Ferrous iron transport protein A, from a Bacillota bacterium, posed a problem of mixed chemistry. Its site combined positive and negative charges, exposed backbone and small nonpolar patches, so an antibody had to cover the greasy surface without stranding polar groups. The binder was an antibody Fv. All structures were computed rather than measured, as was every verdict on whether a mutation strengthened, weakened or maintained binding.

Target sequence: MLPLLKKPAGSVAVIAEIATCDRTVIRKMSSLGIVPGVSVTVLRHSPAVLLQSGHTKIALDRNLAGLVYVK

Starting design: VH: QVQLVESGGGVVQPGGSLRLSCAASGFTFSDYKMHWVRQVPGKGLEWVAIIFDGGDVKYYADSVQGRFTISRDNSKKTLFLRMNSLRAEDTAVYYCAKSSDGRFALDYWGQGTLVTVSS VL: DIQMTQSPSTLSASVGDRVTITCRASQGIRNYLAWYQQKPGKAPKLLIYKASNLESGVPSRFSGSGSGTEFTLTITSLQPEDFATYYCQQGPPKYTFGQGTKVEIK

A model of the two together, with the target as the first chain:
């Protein structure tokens, strides 16, 4: 299990874990489609992390992206 | 073998400043999150701060937020804690600790450096 | 912040005893719980991570259990080297330690 922030741009990863117990953050991530089992492509890392899931692009600030672990 | 060696502790007056350093060796420093944890002699552990491997993502305990700054220099394999507006309650041994990536635990600790804040 | 409360604060035990230490979180923390051992004058040593996983090199007499808000550390046959202070820790993204449990010789 690796941090999402360590995955290079262009790589595909499957979300394994959202490393927080803050229910508001978990709900926000879920509403964006960022949940365990979802496949994402990392498009860029700065100024924010941009992910693609299917046809949807999702922007995470780096603090939120830092909570995401992948497999 | 992982080694973490803290330095920069000493005696300082209330309201003063101090900068702690932690020299790391025996692992790829730039791959791991790093922590500061403190302990008043004879008392329990208190987590202080974490910095992510990239150096831009940081979290602080409420007790030090706005007064302490965690930073790192990956090229020099060194972790830092700059402490401003020091108070008597900041008196403690300060430990540097390595994060256990994906395990959410602190697997290696330094020996600690003593900070004493007294008038 | 999440508060971690350990019980008991001090525990007297004999070599060979089964020892149980409890840690409670002020809110659910899933299995994001670690246990540490600390001897006087030394840094803490990681024992258990993610509630129940034994760190490499830690004797099998140590075990952890629990999830959510209540967690236990168990030593099944206390050895002379196990007289120490034990801490639980929650996190990420911020981290909090329990106040500690001192295990003393009876």
């Amino acid at each position: 299990m690796l941090p999402l922030l360590k995955k290079p741009a262009g790589s595909v990863a499957v979300i394994a874990e959202i490393a927080t117990c803050d229910r508001t953050v978990i709900r926000k991530m879920s509403s964006l489609g960022i949940v365990p089992g979802v496949s994402v492509t990392v498009l860029r890392h700065s100024p924010a992390v941009l992910l693609q899931s299917g046809h949807t692009k999702i922007a995470l600030d780096r603090n939120l992206a830092g909570l995401v672990y992948v497999k | 073998q992982v080694q973490l060696v803290e330095s920069g502790g000493g005696v300082v007056q209330p309201g003063g400043s101090l900068r702690l350093s932690c020299a790391a060796s025996g692992f790829t420093f730039s791959d791991y999150k790093m922590h500061w944890v403190r302990q008043v002699p004879g008392k329990g552990l208190e987590w202080v701060a974490i910095i992510f491997d990239g150096g831009d993502v940081k979290y602080y305990a409420d007790s030090v937020q706005g007064r302490f700054t965690i930073s790192r220099d990956n090229s020099k394999k060194t972790l830092f804690l700059r402490m401003n507006s020091l108070r008597a309650e900041d008196t403690a041994v300060y430990y540097c600790a390595k994060s256990s990536d994906g395990r959410f635990a602190l697997d290696y600790w330094g020996q600690g450096t003593l900070v004493t804040v007294s008038s | 912040d999440i508060q971690m409360t350990q019980s008991p604060s001090t525990l007297s035990a004999s070599v060979g005893d089964r020892v149980t230490i409890t840690c409670r979180a002020s809110q659910g923390i899933r299995n994001y719980l670690a246990w540490y051992q600390q001897k006087p004058g030394k840094a803490p040593k990681l024992l258990i991570y993610k509630a129940s996983n034994l760190e490499s090199g830690v004797p099998s007499r140590f075990s952890g259990s629990g999830s959510g808000t209540e967690f236990t550390l168990t030593i099944t046959s206390l050895q002379p080297e196990d007289f120490a202070t034990y801490y639980c820790q929650q996190g990420p993204p911020k981290y909090t330690f329990g106040q500690g449990t001192k295990v003393e010789i009876k």

Numbering runs sequentially along each chain, not by an antibody scheme. At the start, the heavy chain met target K6, R62, N63, G66 and Y69, the light chain lay along target residues 17 to 21, and heavy-chain F104 bridged the two areas.

## Candidate 1: heavy-chain 31

Heavy-chain D31->E lengthened a CDR-H1 acid that held target K6 through a salt bridge and a backbone hydrogen bond. The modelled interface was essentially unchanged, and the starting sequence remained the working design. Glutamate kept both interactions, and heavy-chain D101 also paired with K6. Either acid apparently suited this flexible lysine.

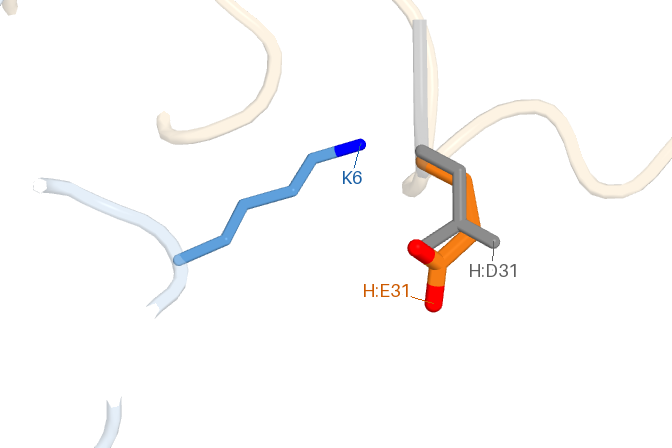
Heavy-chain D31->E beside target K6, with the old side chain gray, the new one orange and the target blue. The close-ups each come from a single predicted structure, whose polar contacts are dashed; some don't hold up in repeat predictions, and the text doesn't count them.

## Candidate 2: light-chain 32

Light-chain Y32->N replaced a CDR-L1 tyrosine that lay against target E17, A19, T20 and C21 and hydrogen-bonded to E17 and the I18 backbone. It came out behind in the prediction and was dropped. Asparagine kept only the bond to E17, suggesting that a small polar group could not replace the ring's coverage and reach.

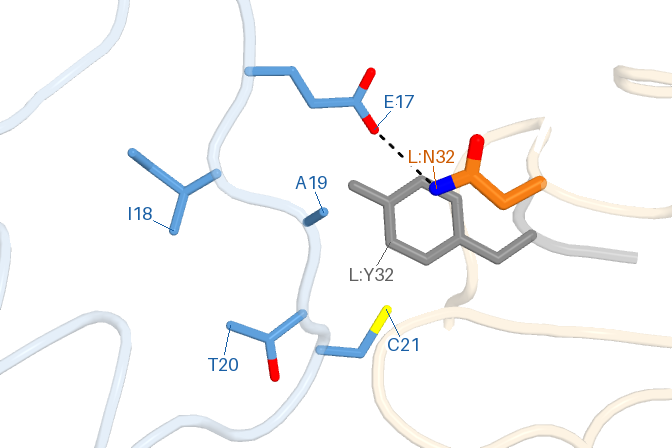
Light-chain Y32->N with target E17 through C21.

## Candidate 3: light-chain 30

Light-chain R30->K exchanged bases in CDR-L1, where arginine hydrogen-bonded to the backbone of target I18 and T20. The prediction was about level, so arginine stayed. Lysine preserved those bonds and also rested against target C21, so the bonds did not seem to require arginine's forked tip.

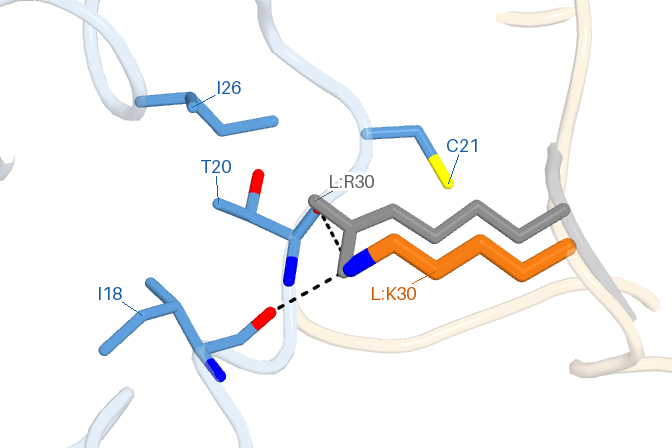
Light-chain R30->K with target I18, T20, C21 and I26.

## Candidate 4: heavy-chain 59 and light-chain 92

Heavy-chain Y59->R, in CDR-H2, accompanied light-chain P92->Y, in CDR-L3. The original tyrosine grazed target N63 and L67, and the proline sat against target A19. The modelled interface deteriorated sharply, and neither mutation was kept.

The arginine only brushed N63. The new tyrosine contacted target A19, L67 and Y69 and hydrogen-bonded to Y69 and the G66 backbone, while light-chain P93 lost target T20. The added contacts did not explain the result. Losing proline may have unsettled the loop, but either mutation could have been responsible.

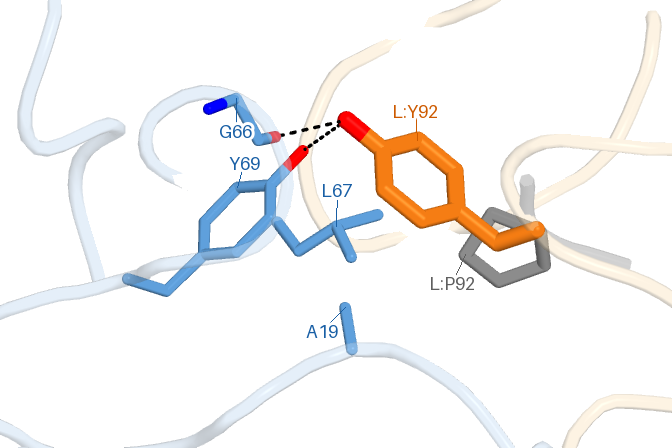
Light-chain P92->Y with target A19, G66, L67 and Y69.

## Candidate 5: position 30 of both chains

Heavy-chain S30->N altered a CDR-H1 serine with no steady target contact, while light-chain R30->Y removed the arginine bonded to the backbone of target I18 and T20. The pair came out ahead in the prediction and became the working design.

The asparagine lightly touched target K6. The tyrosine gave up the backbone bonds and settled against target C21 and I26, as light-chain Y32 lost contact with C21. Covering that nonpolar patch may have been worth more than hydrogen bonds that water could also supply, although neither mutation was tested alone.

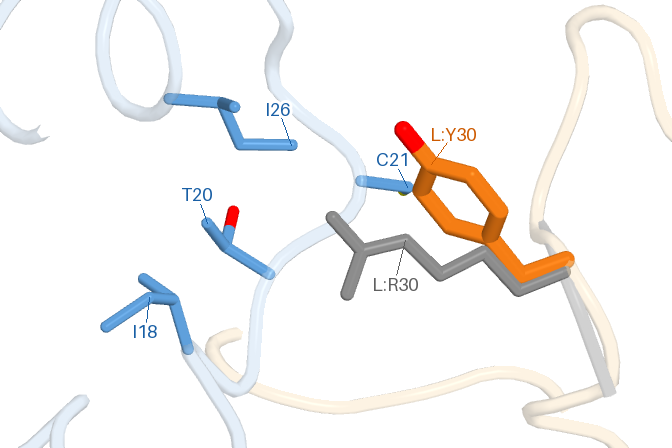
Light-chain R30->Y with target I18, T20, C21 and I26.

## Candidate 6: light-chain 28

Light-chain G28->I added a branched side chain where CDR-L1 skimmed target C21. The modelled interface held steady, and glycine was retained. Isoleucine likewise hardly reached C21, while light-chain Y32 regained that residue but lost packing against target A19 and T20. The extra bulk probably lay too far out to bury useful surface.

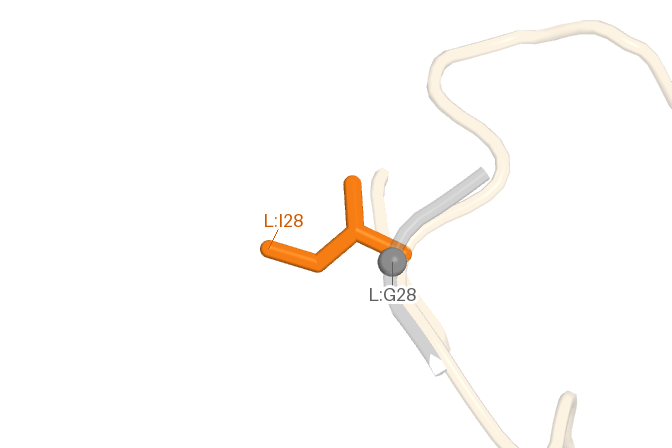
Light-chain G28->I, with no target residue close enough to be drawn.

## Candidate 7: heavy-chain 31 and 102

Heavy-chain D31->N neutralized the acid paired with target K6, and heavy-chain G102->R enlarged a CDR-H3 glycine in faint contact with target M1 and Y69. This candidate fell behind in the prediction and was set aside.

Asparagine barely reached K6. Arginine lay against M1 and Y69 and formed a salt bridge with target E17, which lost its packing with light-chain Y32. The cost could have come from the missing K6 charge pair, crowding near E17, or both.

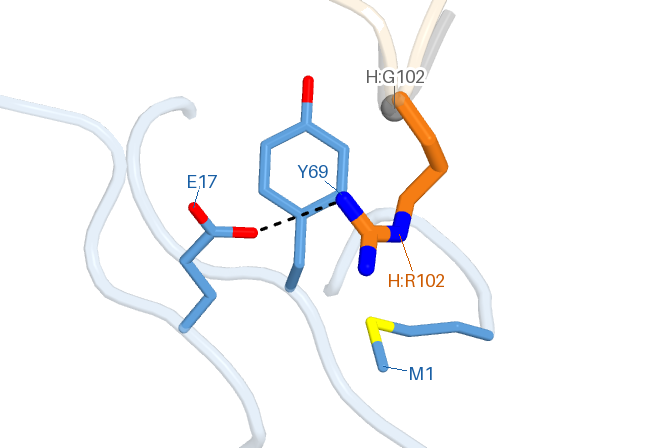
Heavy-chain G102->R with target M1, E17 and Y69.

## Candidate 8: heavy-chain 104

Heavy-chain F104->W enlarged the CDR-H3 ring resting on target A19 and Y69. The modelled interface improved, and tryptophan entered the working design.

It kept both contacts and added packing and a hydrogen bond with target E17. An indole offers a broad face and an NH donor, which plausibly suited a nonpolar patch bordered by an acid. Elsewhere, heavy-chain N30 gained a backbone hydrogen bond to target K6, and heavy-chain D101 met Y69. The gain came despite the loss of heavy-chain D56's packing against target R62, heavy-chain Y59's bond to the target N63 backbone, and light-chain K50's salt bridge with E17.

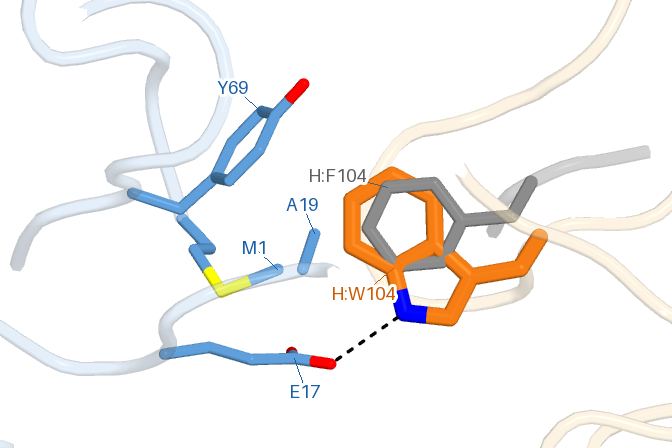
Heavy-chain F104->W with target M1, E17, A19 and Y69.

## Candidate 9: heavy-chain 53

Heavy-chain D53->E extended a CDR-H2 acid lying against target K6. It came out ahead in the prediction and was carried forward. Glutamate touched the same lysine, so the contacts offered no clear explanation. Its extra methylene may have allowed a more relaxed fit near the positive charge.

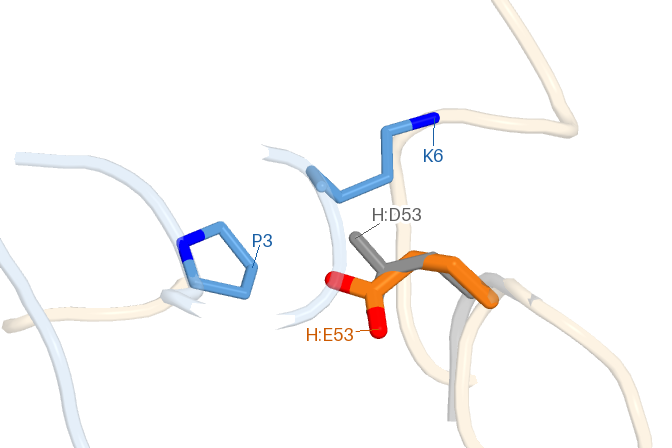
Heavy-chain D53->E with target P3 and K6.

## Candidate 10: heavy-chain 101

Heavy-chain D101->S trimmed a CDR-H3 acid that leaned on target Y69. The modelled interface deteriorated, so aspartate stayed. Serine lost Y69 and only grazed target M1. Reduced packing was a likely cause, though the negative charge disappeared too and may have mattered.

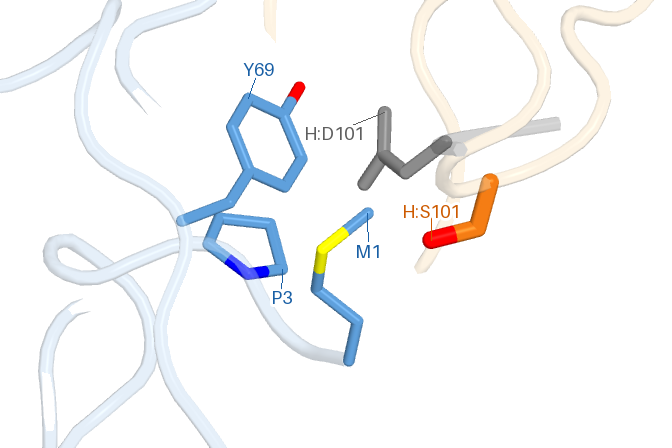
Heavy-chain D101->S with target M1, P3 and Y69.

## Candidate 11: heavy-chain 101 and light-chain 93

Heavy-chain D101->R reversed the charge beside target Y69, and light-chain P93->S replaced a CDR-L3 proline seated on target T20 and L67. The pair finished far behind in the prediction and was discarded. The antibody could not be placed reliably, leaving the new contacts unknown. Charge reversal and a loosened loop were both plausible causes.

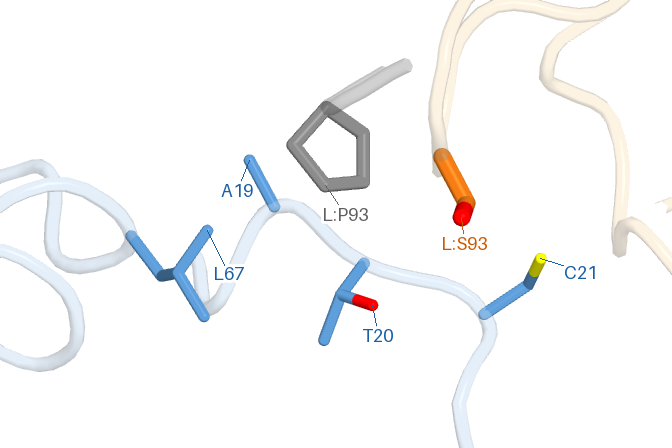
Light-chain P93->S, laid onto the working design's pose, with target A19, T20, C21 and L67.

## Candidate 12: heavy-chain 59 and light-chain 32

Heavy-chain Y59->T and light-chain Y32->K removed two tyrosines. The former skirted target N63 and L67; the latter covered target E17, A19 and T20 and bonded to E17 and the I18 backbone. The modelled interface deteriorated severely, and the working design stood. No dependable arrangement of the complex emerged. The earlier asparagine result made the light-chain ring a suspect, but the heavy-chain mutation may have contributed.

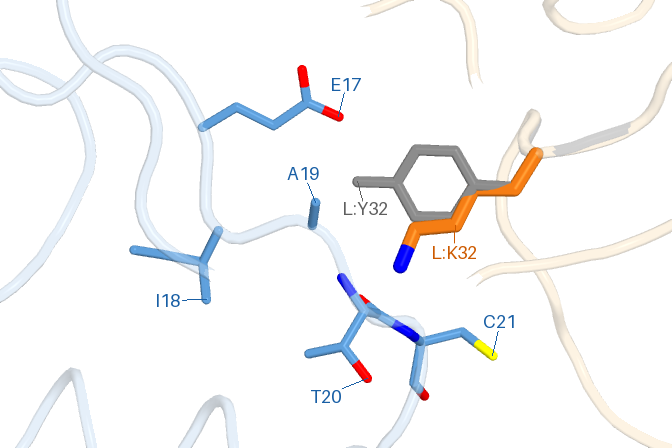
Light-chain Y32->K, overlaid on the working design's pose, with target E17 through C21.

## Candidate 13: light-chain 32

Light-chain Y32->F removed just the hydroxyl from the tyrosine bonded to target E17 and the I18 backbone. Phenylalanine came out behind in the prediction and was not adopted. It still touched target E17 and T20 but lost both hydrogen bonds and the A19 contact. A restored salt bridge from light-chain K50 to E17 did not compensate, suggesting that the hydroxyl both satisfied polar groups and positioned the ring.

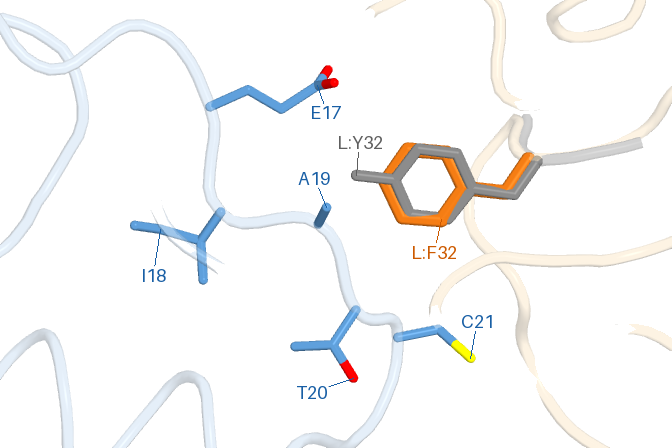
Light-chain Y32->F with target E17 through C21.

## Candidate 14: heavy-chain 57 and light-chain 92

Heavy-chain V57->N put an amide where a CDR-H2 valine met target R62, and light-chain P92->E put an acid where proline met target A19. The prediction placed this candidate far behind, and both mutations were dropped. Its position on the target was too uncertain to assign contacts. Glutamate may have been poorly suited to a nonpolar spot near target E17, although losing the proline's rigidity or the valine's packing could also have mattered.

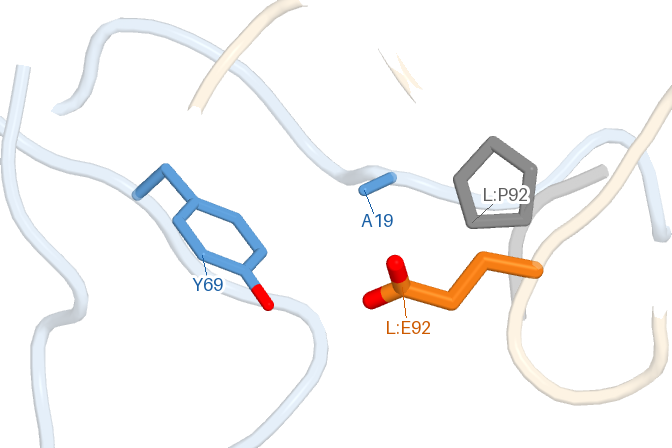
Light-chain P92->E, superimposed on the working design's pose, with target A19 and Y69.

## Candidate 15: light-chain 32

Light-chain Y32->P replaced the tyrosine spanning target E17 through T20. The modelled interface deteriorated greatly, and tyrosine remained.

Proline touched only target C21. Heavy-chain N30 and D31 lost their bonds to target K6, and heavy-chain W104 lost its hydrogen bond to E17, while heavy-chain K58 and Y59 engaged target N63. Such distant changes suggested that the whole antibody had shifted, perhaps because proline both removed the aromatic ring and constrained the backbone.

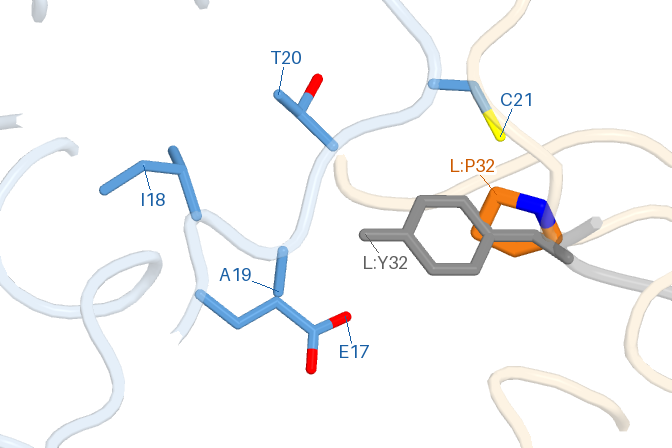
Light-chain Y32->P with target E17 through C21.

## Candidate 16: heavy-chain 33

Heavy-chain K33->R changed a CDR-H1 lysine that lay against target Y69 and hydrogen-bonded to it. Arginine came out far behind in the prediction and was rejected. It kept both interactions and added a bond to the target G66 backbone, but heavy-chain N30 lost its bond to target K6 and heavy-chain D101 lost Y69. The broader tip may have displaced its neighbours, though the contacts only partly explained so large a decline.

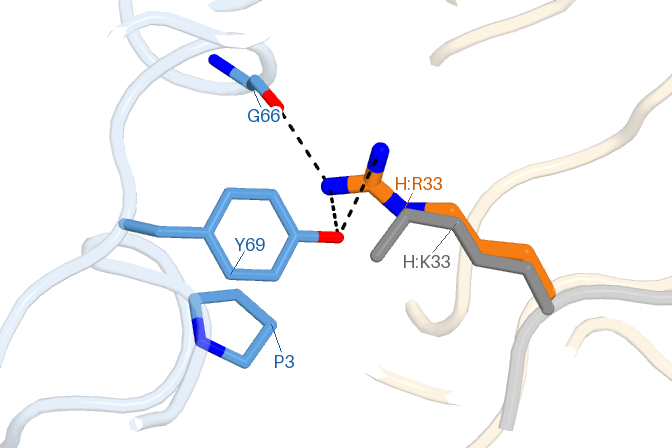
Heavy-chain K33->R with target P3, G66 and Y69.

## The resulting design

The best design was candidate 9, which came out far ahead of the start in the prediction. It carried heavy-chain S30->N, D53->E and F104->W, together with light-chain R30->Y, and its interface was modelled with confidence.

Final design: VH: QVQLVESGGGVVQPGGSLRLSCAASGFTFNDYKMHWVRQVPGKGLEWVAIIFEGGDVKYYADSVQGRFTISRDNSKKTLFLRMNSLRAEDTAVYYCAKSSDGRWALDYWGQGTLVTVSS VL: DIQMTQSPSTLSASVGDRVTITCRASQGIYNYLAWYQQKPGKAPKLLIYKASNLESGVPSRFSGSGSGTEFTLTITSLQPEDFATYYCQQGPPKYTFGQGTKVEIK

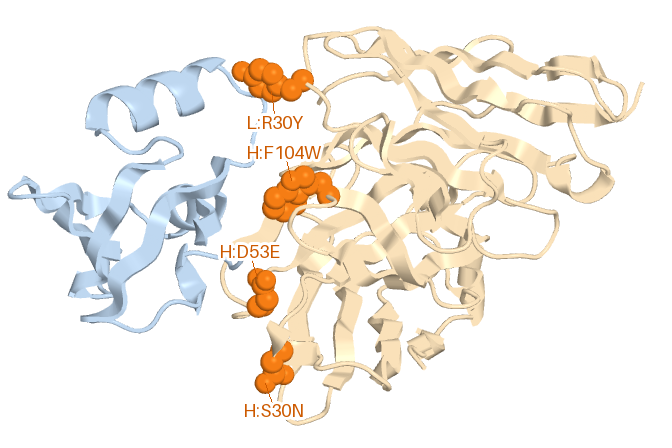
The whole final complex, with the target pale blue, the binder pale orange and the side chains that differ from the start as orange spheres.

Along target residues 17 to 21, the predictions favored aromatic side chains that could also donate hydrogen bonds: tyrosine at light-chain 32 and tryptophan at heavy-chain 104. Light-chain Y30 covered target C21 and I26, though its benefit was seen only alongside heavy-chain N30. Near target K6, they favored glutamate at heavy-chain 53 and accepted either acid at heavy-chain 31. At target Y69, they preferred lysine at heavy-chain 33 and aspartate at heavy-chain 101. Heavy-chain F52 against target G66, and heavy-chain D56 and V57 against target R62, also supported the interface but were never varied alone.

The predictions argued against replacing light-chain Y32, even with phenylalanine, and against arginine at heavy-chain 33. They also favored keeping light-chain P92 and P93, with less certainty because those prolines were changed only in paired mutations. Extra contacts alone were a poor guide to predicted binding.